# Side-chain swaps in a nanobody against a four-helix bundle copper-binding protein

The target was a four-helix bundle copper-binding protein from Pseudomonadota. The binder, a 120-residue nanobody, was modelled against a helical surface that combined aliphatic side chains, small residues and a few polar groups.

Target sequence: MPHEAKCPCKSNHEKENDMNRREMLMGVAAAAATITTGRAFAESHEHMDHTHMAHDHVSNPNQKLIDAAADCVSKAQLCLSHCIVSMGKGETDLAACANSASQVEATCATLQKLAALNSKRLAAYAKVAMDICKDCEEECKKTEKHPECKACMEACAACYKECKKLVG

Starting nanobody sequence: QLQLVESGGGLVQPGGSLRLSCEASGFTSSNSLDGWYRQAPGKQRELVAYILQGGNIYYADSVKGRFTISRDNAKNTVYLQMNSLRPEDTAIYYCAKLILGSDGPGEMYWGKGTPVTVSS

A model of the two together, with the target as the first chain:
Amino acid sequence: MPHEAKCPCKSNHEKENDMNRREMLMGVAAAAATITTGRAFAESHEHMDHTHMAHDHVSNPNQKLIDAAADCVSKAQLCLSHCIVSMGKGETDLAACANSASQVEATCATLQKLAALNSKRLAAYAKVAMDICKDCEEECKKTEKHPECKACMEACAACYKECKKLVG
Amino acid sequence: QLQLVESGGGLVQPGGSLRLSCEASGFTSSNSLDGWYRQAPGKQRELVAYILQGGNIYYADSVKGRFTISRDNAKNTVYLQMNSLRPEDTAIYYCAKLILGSDGPGEMYWGKGTPVTVSS
């Protein structure tokens, strides 16, 4: 009787907890960044009223926000990992930064998705996201001697700026 | 009155297994990072594994494939299943909880530790 199939949990949990999880924590946002970089360049030309209105690619109206949110996810994941390792070595001053980075990681992952979808709820969500980014920027500044915290601080500041442009 | 209590440590032979438990009490938020650290004699404390509220898990390279962290939120308990134990795993194992979100001061809480000895 101990042989019953634990199938329902095993397949889903193992896939979620294995190599994919570590790869996601490393923030493979490179593909999104590559796409967003090209689209951001195309977006900057749109106000010029070109006589050549046909474009070879589709741009997202929120591309700069998408790029900033993706960078925030990446830098926050690296910052959180660094803080957790360092606190085990006695760097206990990193708890507030780690807490803020965890919130930014989750918030900016959703922000990126809503921005890509051009959700009608994007502006309301961005108001909350910009506050979370500001909190994280302020906490990471206190620990900016750590390169990972400084990078997260800068990414949070950039994401805050893009959110502010959206919400006015 | 926040408290983390480890149990399950002890003496085991190489190749053996142990399951550590960390029971939390007094915490009002379940939004946390839960982890296991270890400190071998004369060494610096090192991270072994952690698990986030969303289920993201990290393992140190030295324990990957041998150790498994899990969490039972109904029991407020975090586990570390340690298989294929080696003498190098000998240490005091500490559980830790970092409260995430706005509910706490952004502070890491530590248990008292449970000794694990892997020896013939």

Every structure and effect reported here came from computational prediction, not measurement. Numbering is sequential along each chain and follows no antibody scheme. Target residues are identified as such, and all others belong to the nanobody.

At the start, Leu33, Leu47 and Tyr50 clustered around target Ile84, whose backbone formed a hydrogen bond with Tyr37. Framework residues also met target Gly88 and Lys89, and Leu52 touched target Leu80. In CDR3, the third binding loop, Met108 lay against target Met87, while Leu100 and the Gly101 backbone engaged target Asn99.

## Round 1. Position 56

Swapping asparagine 56 to threonine in CDR2 left predicted affinity about the same. Neither small polar side chain made a steady target contact, which may explain why the exchange mattered little, although the pose shifted. The starting design remained the running best.

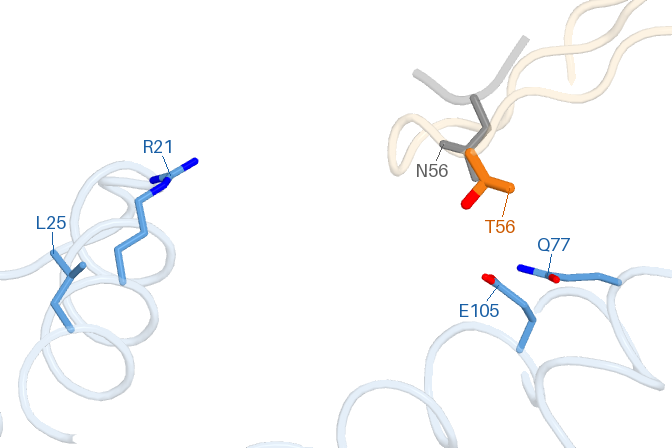
Asparagine 56 to threonine, with the old side chain in gray, the new one in orange, and target Arg21, Leu25, Gln77 and Glu105 in blue. Here and below, any dashes link polar atoms that lie close in one sampled model; only those that persist from model to model count as bonds in the text.

## Round 2. Position 57

The swap of isoleucine 57 to phenylalanine in CDR2 was expected to enhance affinity. Neither residue touched the target consistently, so direct contacts did not explain the gain. The pose shifted, suggesting an indirect effect of the aromatic ring on how the nanobody sat. Phe57 was carried forward.

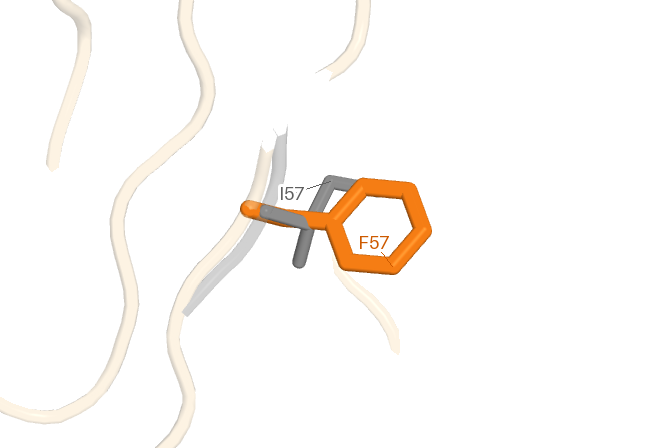
Isoleucine 57 to phenylalanine, with the old binder laid onto the new pose and no target residue close enough to be drawn.

## Round 3. Positions 104, 106 and 108

With glycine 104 to glutamate, glycine 106 to threonine and methionine 108 to threonine, all in CDR3, predicted affinity decreased sharply. Gly104 and Gly106 had grazed target Asn99 and Ala95, respectively, and Met108 had rested on target Met87. The variant could not be placed reliably. Reduced loop flexibility or a shortened hydrophobic side chain could have been responsible, and none of the swaps was kept.

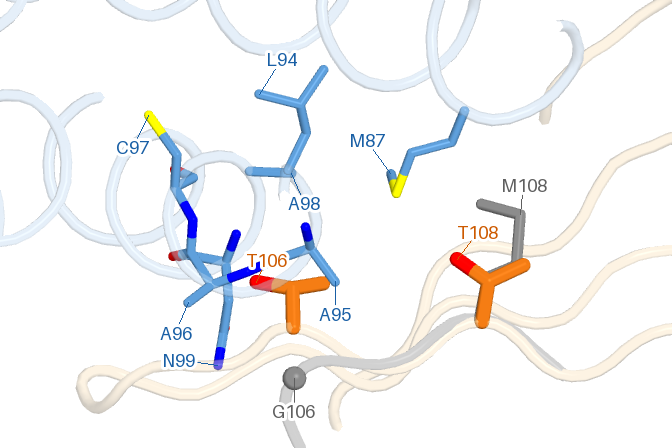
Glycine 106 to threonine and methionine 108 to threonine, laid onto the earlier pose beside target Met87 and Leu94 through Asn99.

## Round 4. Position 100

Changing leucine 100 to phenylalanine in CDR3 gave lower predicted affinity than the running best. Leucine had lain against target Asn99, and the larger ring reached target Ala98 as well. The pose shifted, and Asn56 gained a hydrogen bond to target Glu105. These added contacts did not account for the decline, and the swap was set aside.

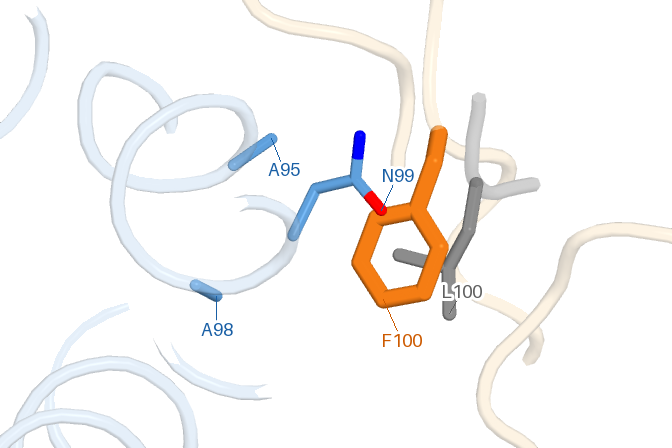
Leucine 100 to phenylalanine near target Ala95, Ala98 and Asn99, with the old binder laid onto the new pose.

## Round 5. Position 107

The swap of glutamate 107 to tyrosine in CDR3 was expected to reduce affinity. Glutamate had only brushed target Ala95, and the variant's binding position was uncertain. Whether the lost charge or the added bulk mattered was therefore unclear. Glu107 stayed.

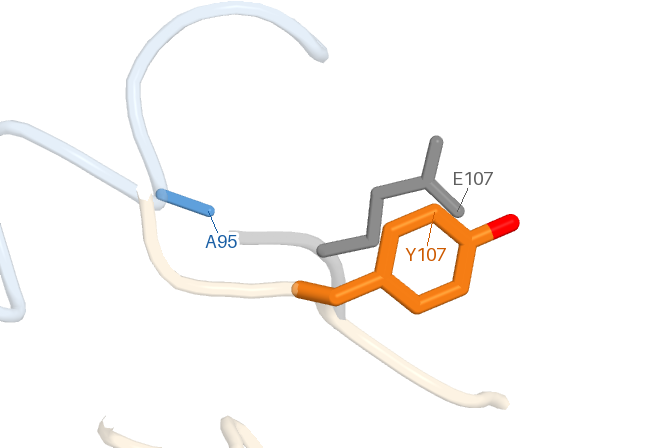
Glutamate 107 to tyrosine, laid onto the earlier pose beside target Ala95.

## Round 6. Positions 50, 98 and 102

This round combined tyrosine 50 to leucine in CDR2 with leucine 98 to phenylalanine and serine 102 to tyrosine in CDR3, and predicted affinity was far lower. Tyr50 had pressed against target Ile84 and Leu98 against target Ala95, whereas Ser102 had no regular partner. No dependable pose emerged. Reshaping both packing residues may have spoiled the fit even though the replacements were hydrophobic. The running best was unchanged.

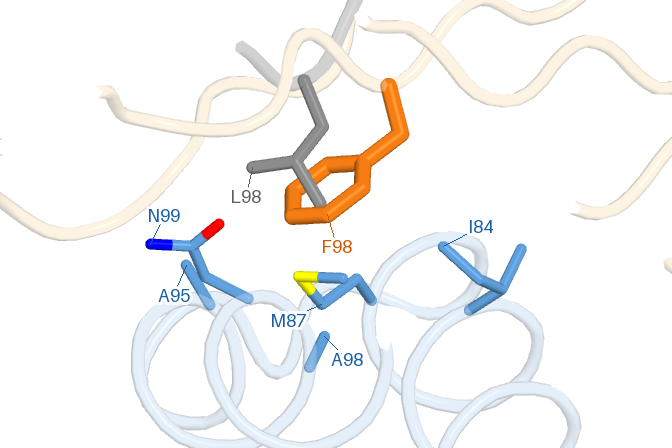
Leucine 98 to phenylalanine with target Ile84, Met87, Ala95, Ala98 and Asn99.

## Round 7. Positions 101, 104 and 106

After the CDR3 swaps glycine 101 to leucine, glycine 104 to proline and glycine 106 to arginine, predicted affinity decreased. The Gly101 backbone had hydrogen-bonded to target Asn99, while the other glycines skimmed the surface. The variant's contacts could not be assigned. Glycine permits backbone angles that other residues disfavor, so the loop may have lost a useful shape. The swaps were dropped.

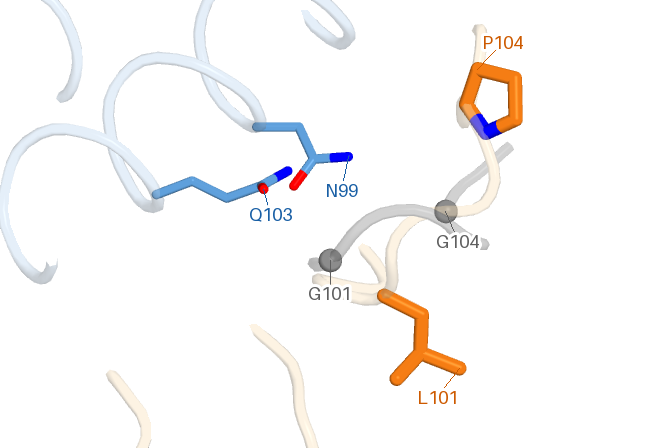
Glycine 101 to leucine and glycine 104 to proline, laid onto the earlier pose beside target Asn99 and Gln103.

## Round 8. Positions 100, 101 and 108

Together, leucine 100 to phenylalanine, glycine 101 to tyrosine and methionine 108 to leucine were expected to reduce affinity. The original residues had linked CDR3 to target Asn99 and Met87, and the variant had no reliable placement. Phe100 alone had already been unfavorable in this background, so the result said little about the other two swaps. None was adopted.

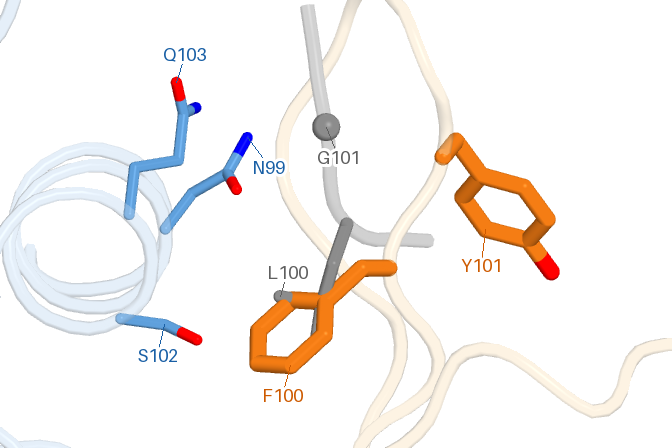
Leucine 100 to phenylalanine and glycine 101 to tyrosine with target Asn99, Ser102 and Gln103.

## Round 9. Position 100

For leucine 100 to asparagine, predicted affinity was essentially unchanged. The polar replacement made only glancing contact with target Asn99, but in the shifted pose Leu98 gained packing against target Ala98. That contact may have offset the loss, or leucine may have contributed little here. The running best kept Leu100.

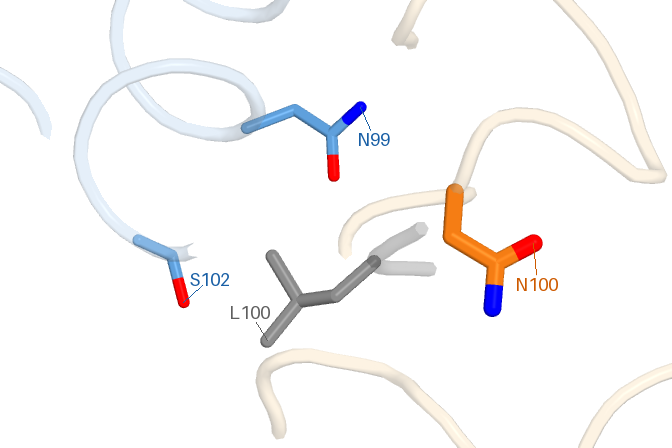
Leucine 100 to asparagine with target Asn99 and Ser102.

## Round 10. Position 98

Swapping leucine 98 to lysine produced a large decrease in predicted affinity. This CDR3 leucine had sat against target Ala95, and the lysine variant could not be positioned with confidence. An alanine methyl group offers nothing to stabilize a charge, so the cost of burying lysine was a plausible cause. Leu98 was retained.

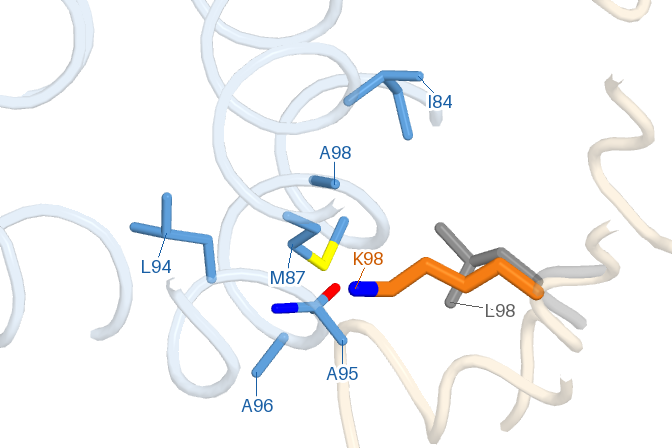
Leucine 98 to lysine, laid onto the earlier pose beside target Ile84, Met87, Leu94, Ala95, Ala96 and Ala98.

## Round 11. Position 106

With glycine 106 to methionine in CDR3, predicted affinity was lower. Glycine had lightly touched target Ala95, and the new binding arrangement was unresolved. Rounds 3 and 7 had also removed this glycine and lost ground, consistent with a need for small size or flexibility here. Gly106 was kept.

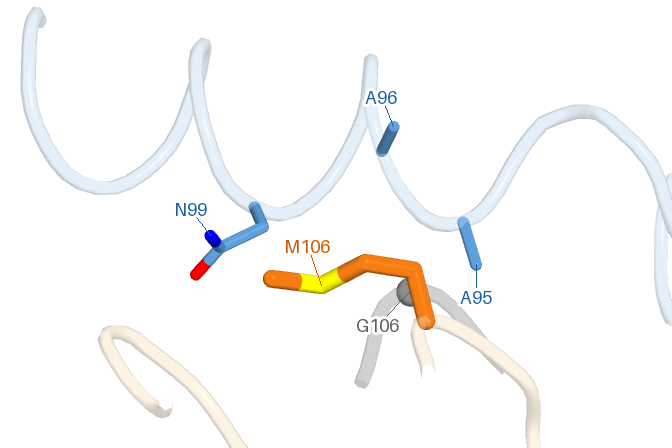
Glycine 106 to methionine with target Ala95, Ala96 and Asn99.

## Round 12. Position 33

The CDR1 swap of leucine 33 to tryptophan was expected to reduce affinity. Both side chains rested on target Ile84, but the pose moved. The bulky indole gained no new partner and may have fitted less well around an isoleucine already shared with Leu47 and Tyr50. Leu33 remained.

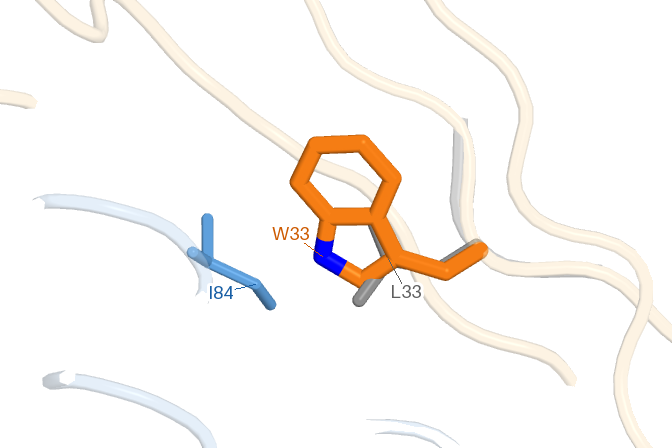
Leucine 33 to tryptophan at target Ile84, with the old binder laid onto the new pose.

## Round 13. Positions 32, 100 and 105

This round combined serine 32 to tyrosine in CDR1 with leucine 100 to phenylalanine and proline 105 to glycine in CDR3, and predicted affinity increased greatly. Ser32 and Pro105 had lacked steady contacts. Tyr32 now lay against target Leu80 and Ser102, Phe100 covered target Ala98 in addition to Asn99, and the Gly104 and Gly105 backbones hydrogen-bonded to target Asn99. As the pose shifted, Leu98 moved from target Ala95 to target Met87.

Replacing proline frees the backbone and restores an amide hydrogen, which may have let the loop settle around the target asparagine while tyrosine widened the interface. Phe100 had been unfavorable alone, so the gain appeared to require at least one of its companions. All three swaps entered the running best.

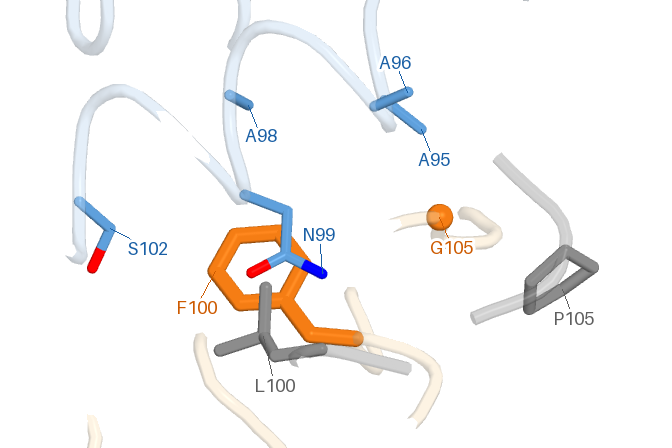
Leucine 100 to phenylalanine and proline 105 to glycine with target Ala95, Ala96, Ala98, Asn99 and Ser102.

## Round 14. Positions 32, 50 and 100

Tyrosine 32 to aspartate, tyrosine 50 to arginine and phenylalanine 100 to aspartate were together expected to reduce affinity severely. The three rings, one in each binding loop, had covered target Leu80, Ile84, Ala98, Asn99 and Ser102. No trustworthy pose remained. Charged groups probably suited this uncharged, partly hydrophobic surface poorly, although their separate effects were unknown. The aromatic residues stayed.

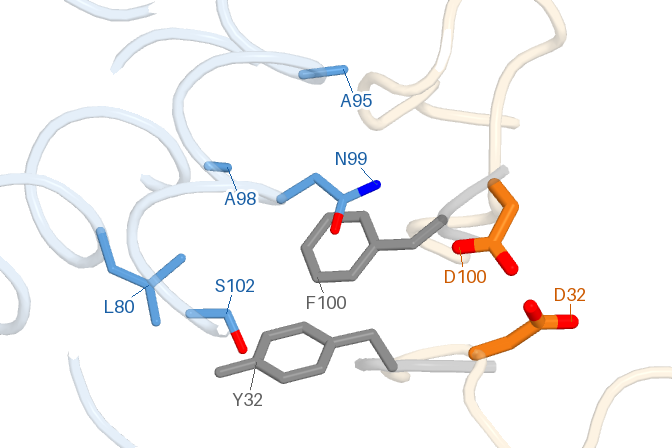
Phenylalanine 100 to aspartate and tyrosine 32 to aspartate, laid onto the earlier pose beside target Leu80, Ala95, Ala98, Asn99 and Ser102.

## Round 15. Positions 50, 105 and 108

With tyrosine 50 to isoleucine, glycine 105 to serine and methionine 108 to valine, predicted affinity was much lower. Ile50 met target Ser81 instead of Ile84, Ser105 lacked the bond to target Asn99 and merely brushed target Ala95, and Val108 still reached target Met87.

In the shifted pose, Tyr32 lost its packing and Arg45 lost a hydrogen bond to the target Gly88 backbone. New contacts from Tyr37, Leu52 and Asn56 to target Ile84, Gln77 and Glu105, respectively, apparently did not compensate. The variant was discarded.

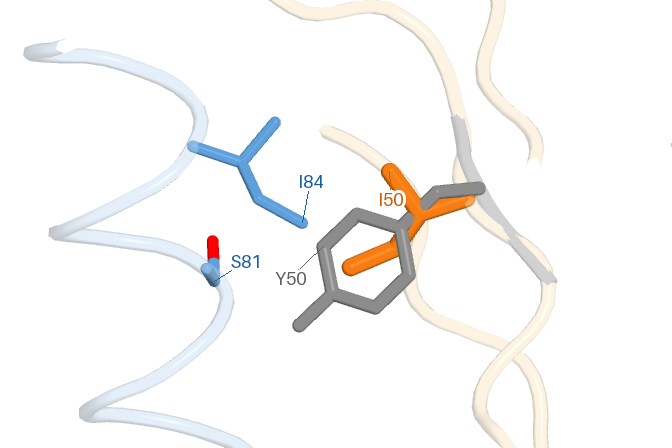
Tyrosine 50 to isoleucine near target Ser81 and Ile84, with the old binder laid onto the new pose.

## Round 16. Positions 100, 104 and 105

Following phenylalanine 100 to isoleucine, glycine 104 to alanine and glycine 105 to glutamate, predicted affinity decreased steeply. All three original residues had engaged target Asn99, the ring by packing and the glycines through their backbones. The variant could not be placed with certainty. A less flexible CDR3 may have been unable to form those hydrogen bonds, though losing the ring could also have contributed. The running best stood.

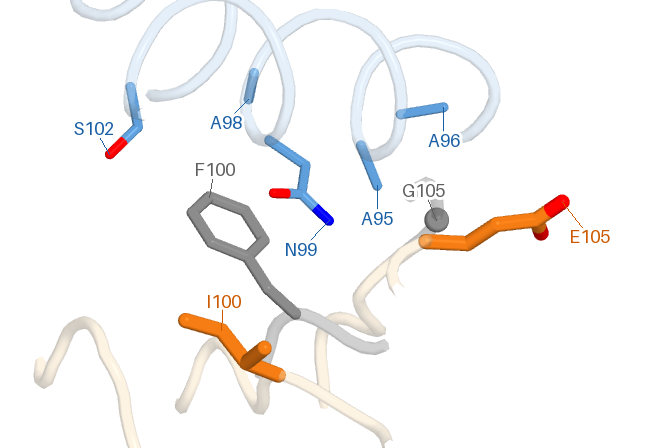
Phenylalanine 100 to isoleucine and glycine 105 to glutamate, laid onto the earlier pose beside target Ala95, Ala96, Ala98, Asn99 and Ser102.

## Round 17. Position 101

For glycine 101 to phenylalanine in CDR3, predicted affinity was higher. The backbone hydrogen bond to target Asn99 persisted and the ring added no target contact, leaving the gain unexplained. At least in this version of the loop, the bond did not require glycine. Phe101 was carried forward.

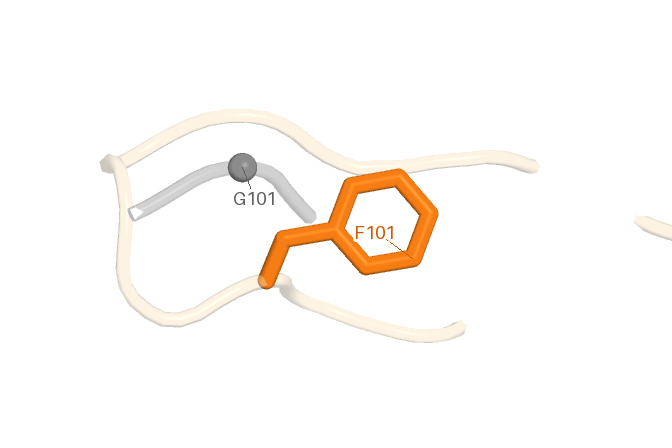
Glycine 101 to phenylalanine, with no target residue close enough to be drawn.

## The final design

The round 17 variant was the overall best, with a confidently modelled interface and far higher predicted affinity than the start. It carried serine 32 to tyrosine, isoleucine 57 to phenylalanine, leucine 100 to phenylalanine, glycine 101 to phenylalanine and proline 105 to glycine.

Final nanobody sequence: QLQLVESGGGLVQPGGSLRLSCEASGFTSSNYLDGWYRQAPGKQRELVAYILQGGNFYYADSVKGRFTISRDNAKNTVYLQMNSLRPEDTAIYYCAKLIFFSDGGGEMYWGKGTPVTVSS

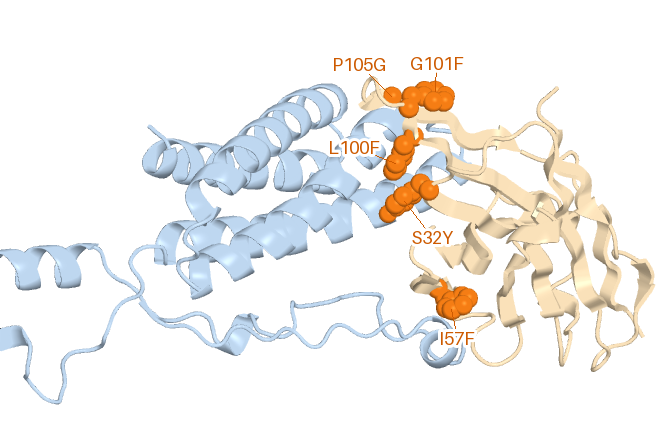
The whole final complex, with the target in pale blue, the binder in pale orange and the side chains that differ from the start as orange spheres.

## What the target wants from a binder

The predictions favored hydrophobic and aromatic coverage of the helices: Leu33, Leu47 and Tyr50 around target Ile84, Leu98 and Met108 on target Met87, and Tyr32 across target Leu80 and Ser102. The framework took part too, with Tyr37 and Arg45 hydrogen-bonding to the target backbone, Trp110 against target Gly88 and Gln44 against target Lys89.

At target Asn99, they favored backbone hydrogen bonds from positions 101, 104 and 105, with glycines at 104 through 106. The ring at 100 was favored only in the company of Tyr32 and Gly105, while phenylalanine at 57 and 101 helped without any steady side-chain contact.

They disfavored lysine at 98, tryptophan at 33, methionine at 106 and tyrosine at 107, as well as combinations that put charges in place of the contacting rings or replaced Tyr50, Gly104, Gly105 or Met108.